A leucine on a helix of the target, Hspc4-1 protein, lay surrounded by side chains of a 92-residue, four-helix minibinder. The binder's later helices gathered around this target helix, while its first helix lay across the target's strands.

Target: MNLVRWTPFGEFDHLVRSLEQSRSPVRRADWLPLVDIRESVESYHIDVEVPAVAAEDLSVTVAEGVLNVSGERRSAVSDEDNRTHRTERRYGRFERSFSLPEDADPEAISAESRDGVLYLSIAKRAPEVAKKIDVKVS

Starting binder: SEEEEERIKLIRESDKIRFEVARMKRKVKEGKLSKEELLEFARRHSKLFERLAKFFGIPYSEEFVEELLEEGGKETWLKYLDFLQEMFYRVQ

All structures and changes in binding were computed, and none was measured at the bench. Each mutant carried substitutions in the binder and was compared with the parent, the best design up to that point.

The first mutant combined Leu68Val and Lys79Glu. Leu68, in helix 3, had packed against target Trp6, Thr7 and Pro8, and Lys79, in helix 4, against target Phe9 and Phe12. Predicted affinity hardly changed, and the parent stayed. The binder shifted and both new residues met target Phe9, apparently an even trade.

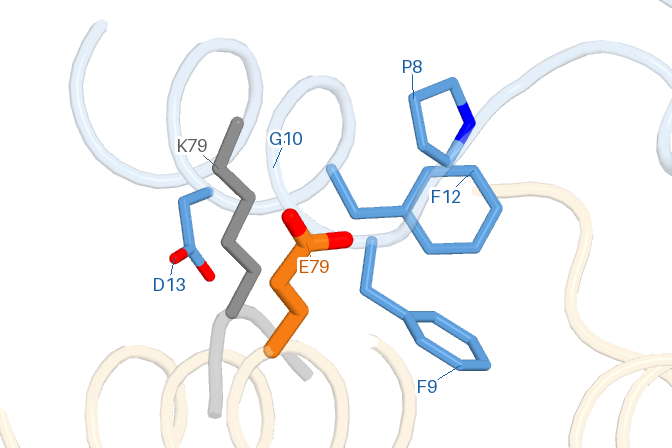
Lys79Glu, with the old side chain gray, the new one orange, and target residues including Phe9 and Phe12 blue. Dashes in these pictures mark polar contacts in a single prediction; the text counts only contacts that most of the models share.

Ala22Leu, Ile58Val and Arg90Lys came next. Ala22, in helix 1, had grazed target Glu39; the loop residue Ile58 had covered target Leu15, Ser18 and Leu19; and Arg90, in helix 4, had hydrogen-bonded to the backbone of target Leu19 and Glu20. This mutant scored far above the parent and replaced it. Leu22 reached target Ile37, Arg38 and Glu39, Val58 kept the same partners, and Lys90 hydrogen-bonded to target Ser22 and the Leu19 backbone. Leucine plausibly filled space that alanine had left empty, though no substitution was tested alone.

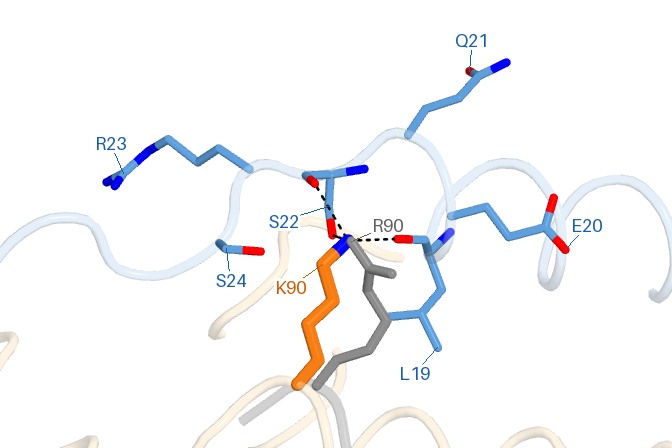
Arg90Lys beside target Leu19, Glu20 and Ser22.

Ile8Leu in helix 1 and Val91Leu in helix 4 changed residues that had only brushed target Asp30 and Pro25, respectively. The mutant scored level with the parent and was set aside. Both leucines remained marginal, probably burying little extra surface.

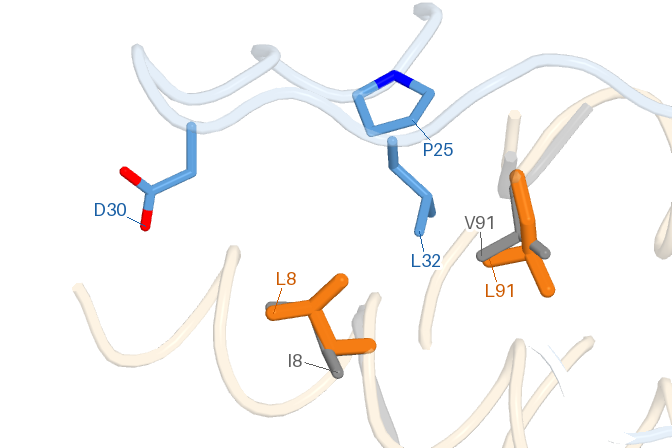
Ile8Leu and Val91Leu with target Pro25, Asp30 and Leu32.

Glu4Asp, Phe19Arg and Arg26Val all lay in helix 1. Glu4 had contacted target Arg28 and Ala29, Phe19 had nestled among target Ile37, Tyr44, Ile46, Leu100 and Pro101, and Arg26 had formed a salt bridge with target Glu39. Predicted affinity fell sharply, and the binder could not be placed reliably. A charge in a hydrophobic pocket was a likely cause, perhaps compounded by removing the salt bridge.

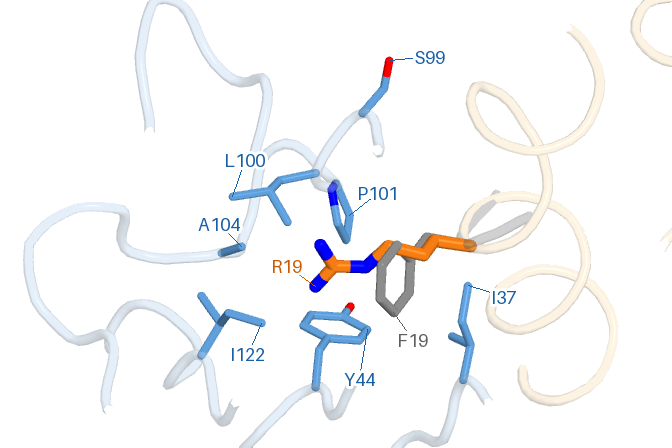
Phe19Arg laid onto the parent's pose, near target Ile37, Tyr44 and Leu100.

Arg23Ser was paired with Phe56Leu. Arg23, in helix 1, had hydrogen-bonded to target Tyr44 and formed salt bridges with target Glu102 and Asp103, while Phe56, in helix 2, had rested on target Leu19. The pair was expected to reduce affinity. Ser23 made no lasting contact and Leu56 only skimmed the target, suggesting that both were too short.

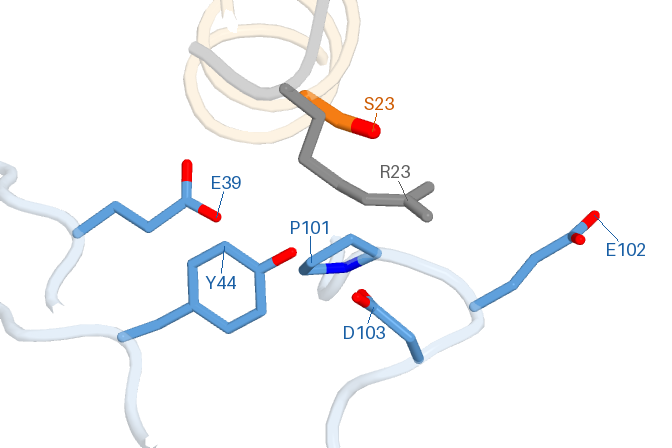
Arg23Ser near target Tyr44, Glu102 and Asp103.

Another helix 1 mutant carried Arg7Glu, Lys16Asp and Arg23Gln. Arg7 had leaned on target Pro25, Lys16 had just reached target Ser99, and Arg23 had held target Tyr44, Glu102 and Asp103. Predicted affinity held steady, so the parent remained. Glu7 lost contact, but Asp16 hydrogen-bonded to target Ser99, and Gln23 to target Tyr44 and Asp103. These bonds may have offset the missing salt bridges.

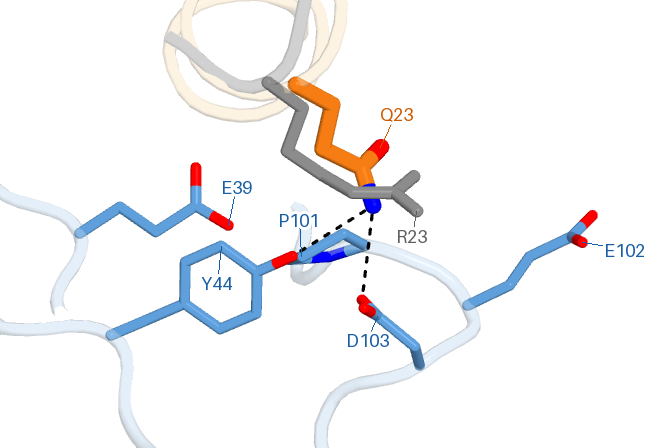
Arg23Gln near target Tyr44, Pro101 and Asp103.

Ile11Trp, Val58Ile and Phe83Met followed. Ile11, in helix 1, had touched target Leu32; Val58 had lain along the target helix; and Phe83, in helix 4, had covered target Phe12, Leu15, Val16 and Leu19. The mutant scored far below the parent, with no dependable binding mode. Since the starting binder had accommodated Ile58, the bulky tryptophan or the lost phenyl ring seemed more likely responsible.

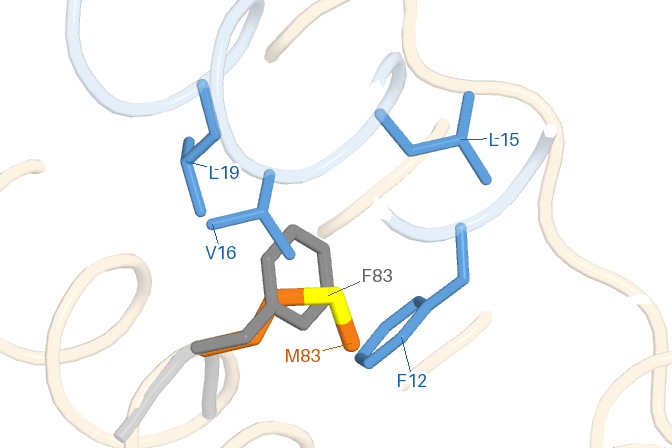
Phe83Met with target Phe12, Leu15, Val16 and Leu19.

Pro59Val altered a loop residue at the fringe of target Leu15 and Ser18, and Thr76Ser a helix 4 residue lying against target Phe9. Predicted binding was essentially unchanged, and neither was kept. Val59 stayed peripheral and Ser76 still met target Phe9, so threonine's methyl group appeared dispensable.

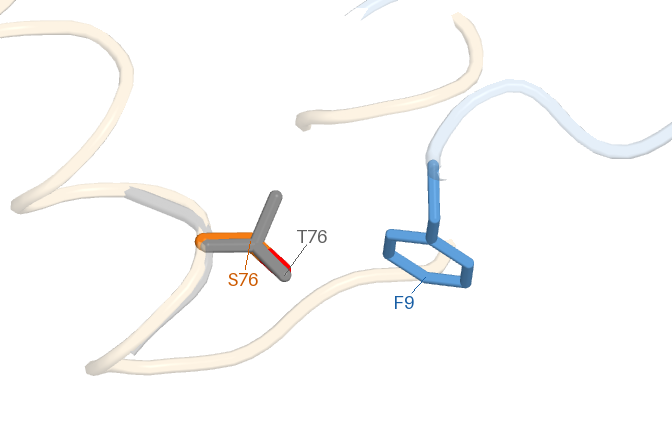
Thr76Ser beside target Phe9.

Phe19Pro and Phe64Pro replaced two rings. Phe19 had occupied the pocket by target Ile37, and Phe64, in helix 3, had contacted target Trp6, Pro8, Glu11, Phe12 and Leu15. Together they were predicted to impair binding severely, and no credible complex emerged. Proline lacks the backbone hydrogen that helices use for bonding, so the fold may have suffered along with the packing.

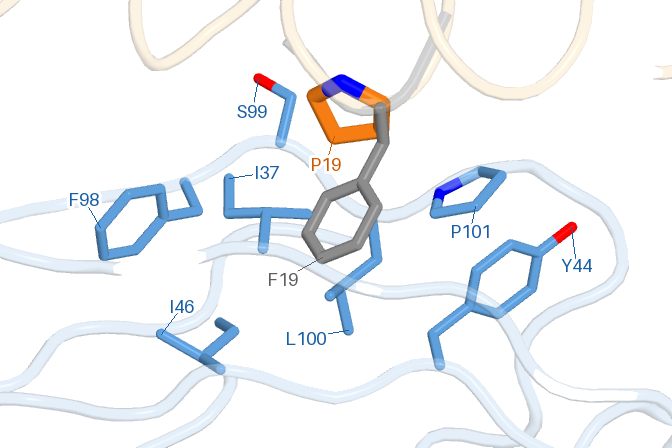
Phe19Pro laid onto the parent's pose, among target Ile37, Tyr44, Ile46 and Phe98.

Glu3Trp, Lys79His and Met87Leu were tried together. Glu3, in helix 1, had lacked a stable partner, while in helix 4 Lys79 had grazed target Phe12 and Asp13, and Met87 had touched target Leu19. The mutant scored about the same as the parent, which stayed. Trp3 found target Pro25 and Val26, His79 met target Phe9, and Leu87 kept target Leu19. Losses elsewhere, including binder Phe55 against target Pro25, perhaps cancelled the gains.

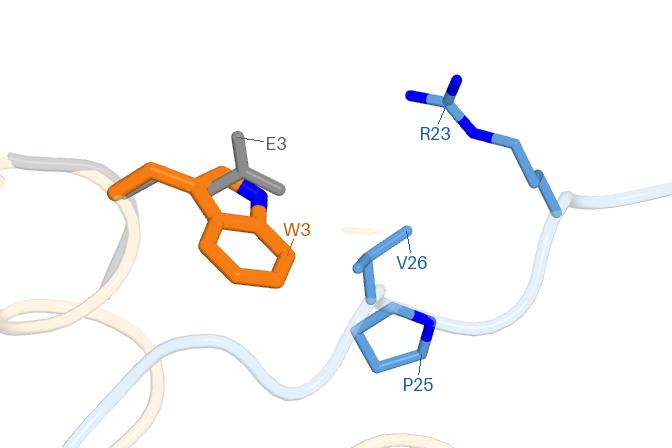
Glu3Trp near target Arg23, Pro25 and Val26.

The next mutant bore Ile8Ala, Asp15Glu and Met87Ile. Ile8 had been marginal, Met87 had rested on target Leu19, and Asp15, in helix 1, had salt-bridged target Arg96 while touching target Phe98. Predicted affinity was much lower, and the binder's placement became uncertain. Glutamate preserved the charge, so its extra length may have mattered, though either companion substitution could have contributed.

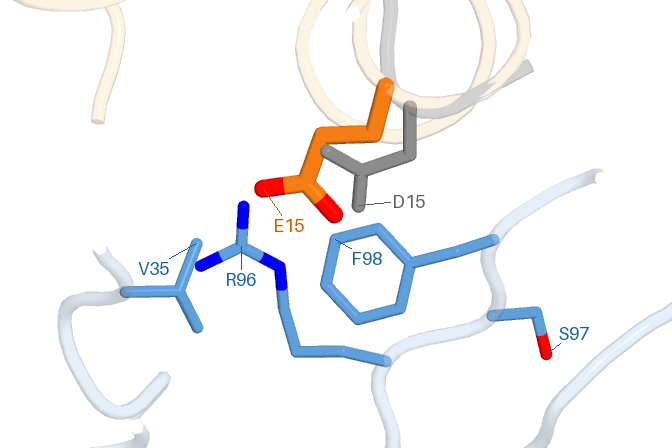
Asp15Glu laid onto the parent's pose, beside target Arg96 and Phe98.

Glu67Asp, Glu86Asn and Gln92Phe spanned helix 3, helix 4 and the tail. Glu67 had touched target Trp6, Glu86 had touched target Leu19, and Gln92 had hydrogen-bonded to target Arg96 and the Val35 backbone. Predicted affinity fell. The shorter Asp67 and Asn86 made only glancing contacts, while Phe92 lay against target Leu32, Pro33, Leu34 and Arg96. That packing may not have repaid the lost hydrogen bonds.

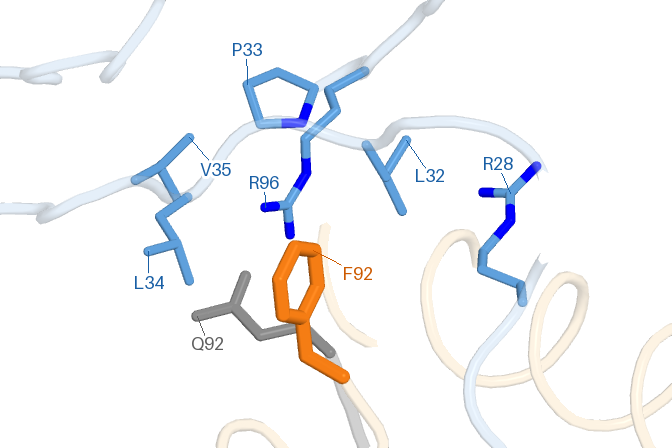
Gln92Phe with target Leu34, Val35 and Arg96.

Asp15Ser, Arg23Leu and Phe83Gln changed residues that had engaged, respectively, target Arg96, the acidic target pair Glu102 and Asp103, and the target helix. The combination was expected to reduce affinity greatly and gave no trustworthy arrangement. Removing salt bridges while setting a polar amide against a hydrophobic face probably weakened both halves of the interface.

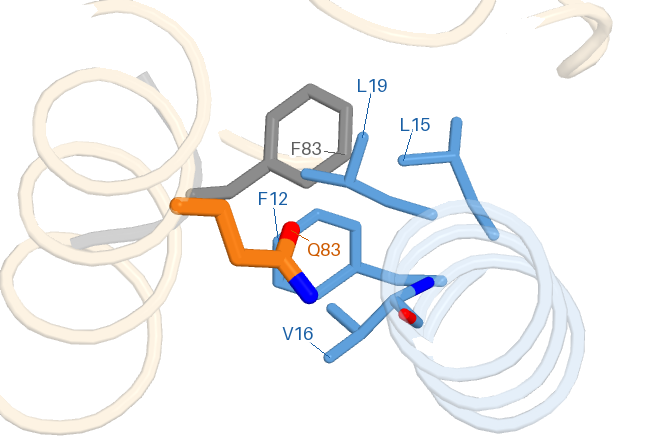
Phe83Gln laid onto the parent's pose, facing target Phe12, Leu15, Val16 and Leu19.

Ile8Met, Lys16Met and Phe64Met each introduced methionine. Ile8 and Lys16 had scarcely reached target Asp30 and Ser99, whereas Phe64 had packed broadly, from target Trp6 to Leu15. Predicted affinity rose, and this mutant became the parent. Met8 met target Leu32, Met16 settled on target Val66, Phe98 and Ser99, and Met64 retained only target Leu15. The flexible, nonpolar additions to helix 1 may have outweighed that narrowing.

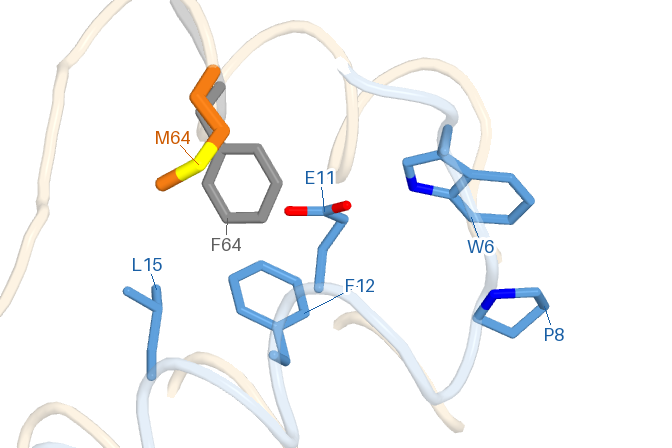
Phe64Met with target Trp6, Pro8, Phe12 and Leu15.

Met16Phe then replaced the methionine lying on target Val66, Phe98 and Ser99, and Phe55Ala a helix 2 ring resting on target Pro25. The mutant scored far below the parent. Phe16 touched target Val66, Ser97 and Ser99 but no longer Phe98, and Ala55 hardly reached target Pro25. The rigid new ring may have fitted poorly, or alanine may have left a gap.

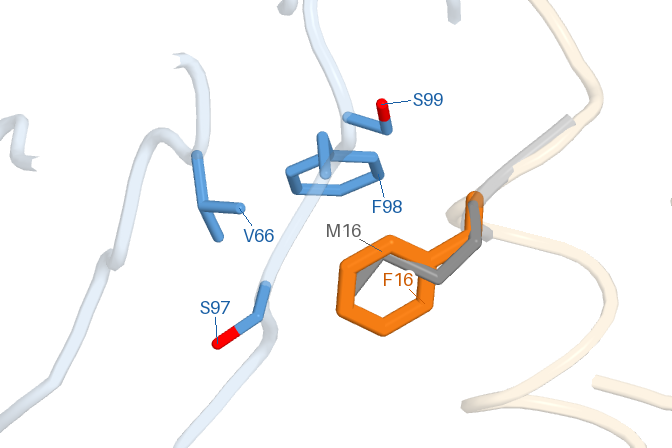
Met16Phe beside target Val66, Ser97, Phe98 and Ser99.

Arg7Gln came with Glu67Ala. Arg7 had touched target Pro25 close to the likewise positive target Arg27, and Glu67 had brushed target Trp6. The pair was predicted to improve binding and was carried forward. Gln7 packed against target Pro25 and Arg28, and Ala67 against target Pro8. Relief of charge repulsion and a snugger nonpolar contact were both plausible reasons.

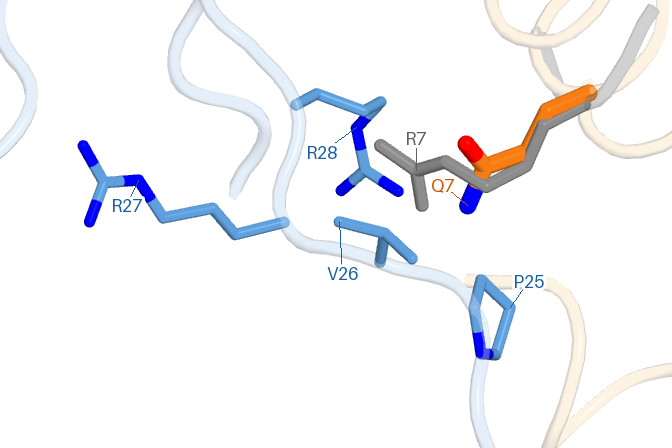
Arg7Gln near target Pro25, Arg27 and Arg28.

Phe56Ser, Pro59Asn and Glu71Lys were applied to this parent. Phe56 had contacted target Leu19, Pro59 target Leu15, and Glu71, in helix 3, target Pro8 and Phe9. Predicted affinity was lower. Ser56 and Asn59 only skirted the target helix and Lys71 found no regular partner, suggesting a cost in lost packing.

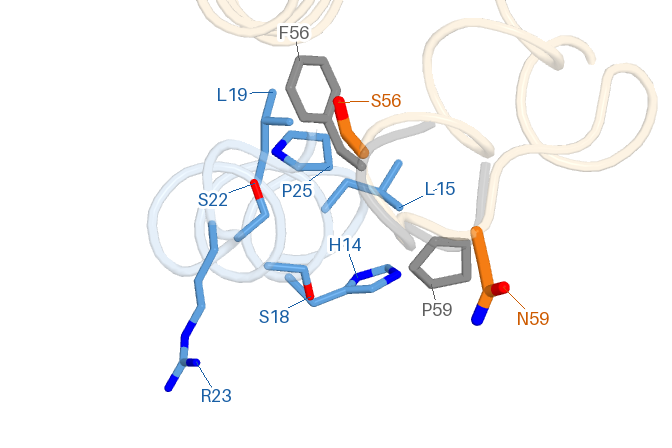
Phe56Ser and Pro59Asn with target Leu15, Leu19 and Ser22.

The best design overall carried Arg7Gln, Ile8Met, Lys16Met, Ala22Leu, Ile58Val, Phe64Met, Glu67Ala and Arg90Lys, and its predicted affinity was far higher than that of the starting binder.

Final binder: SEEEEEQMKLIRESDMIRFEVLRMKRKVKEGKLSKEELLEFARRHSKLFERLAKFFGVPYSEEMVEALLEEGGKETWLKYLDFLQEMFYKVQ

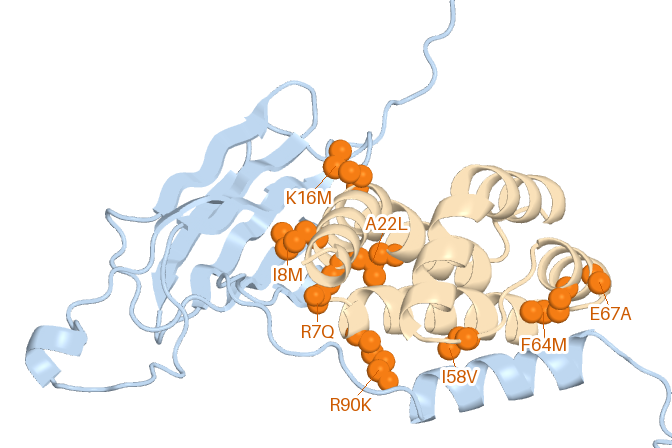
The final complex, with the target pale blue, the binder pale orange, and side chains that differ from the start as orange spheres.

The predictions favored a binder that covered two hydrophobic surfaces, although the grouped substitutions left each position's role an inference. Against the target's strands, they favored aromatic binder Phe19 flanked by nonpolar Met16 and Leu22. Against the target helix, they favored the rings of binder Phe56 and Phe83, with Val58 alongside. The intervening target loop suited nonpolar binder Met8, Ile11 and Phe55, and a neutral Gln7 near its arginines.

Polar pairs framed these surfaces: binder Asp15 and Gln92 with target Arg96, binder Arg26 with target Glu39, binder Lys90 with the target backbone, and arginine or glutamine at binder position 23 with target Tyr44 and Asp103. The predictions disfavored mutants that put charge or proline in place of binder Phe19, removed the rings at binder positions 55, 56 or 83, or altered binder Asp15, even when its charge was preserved.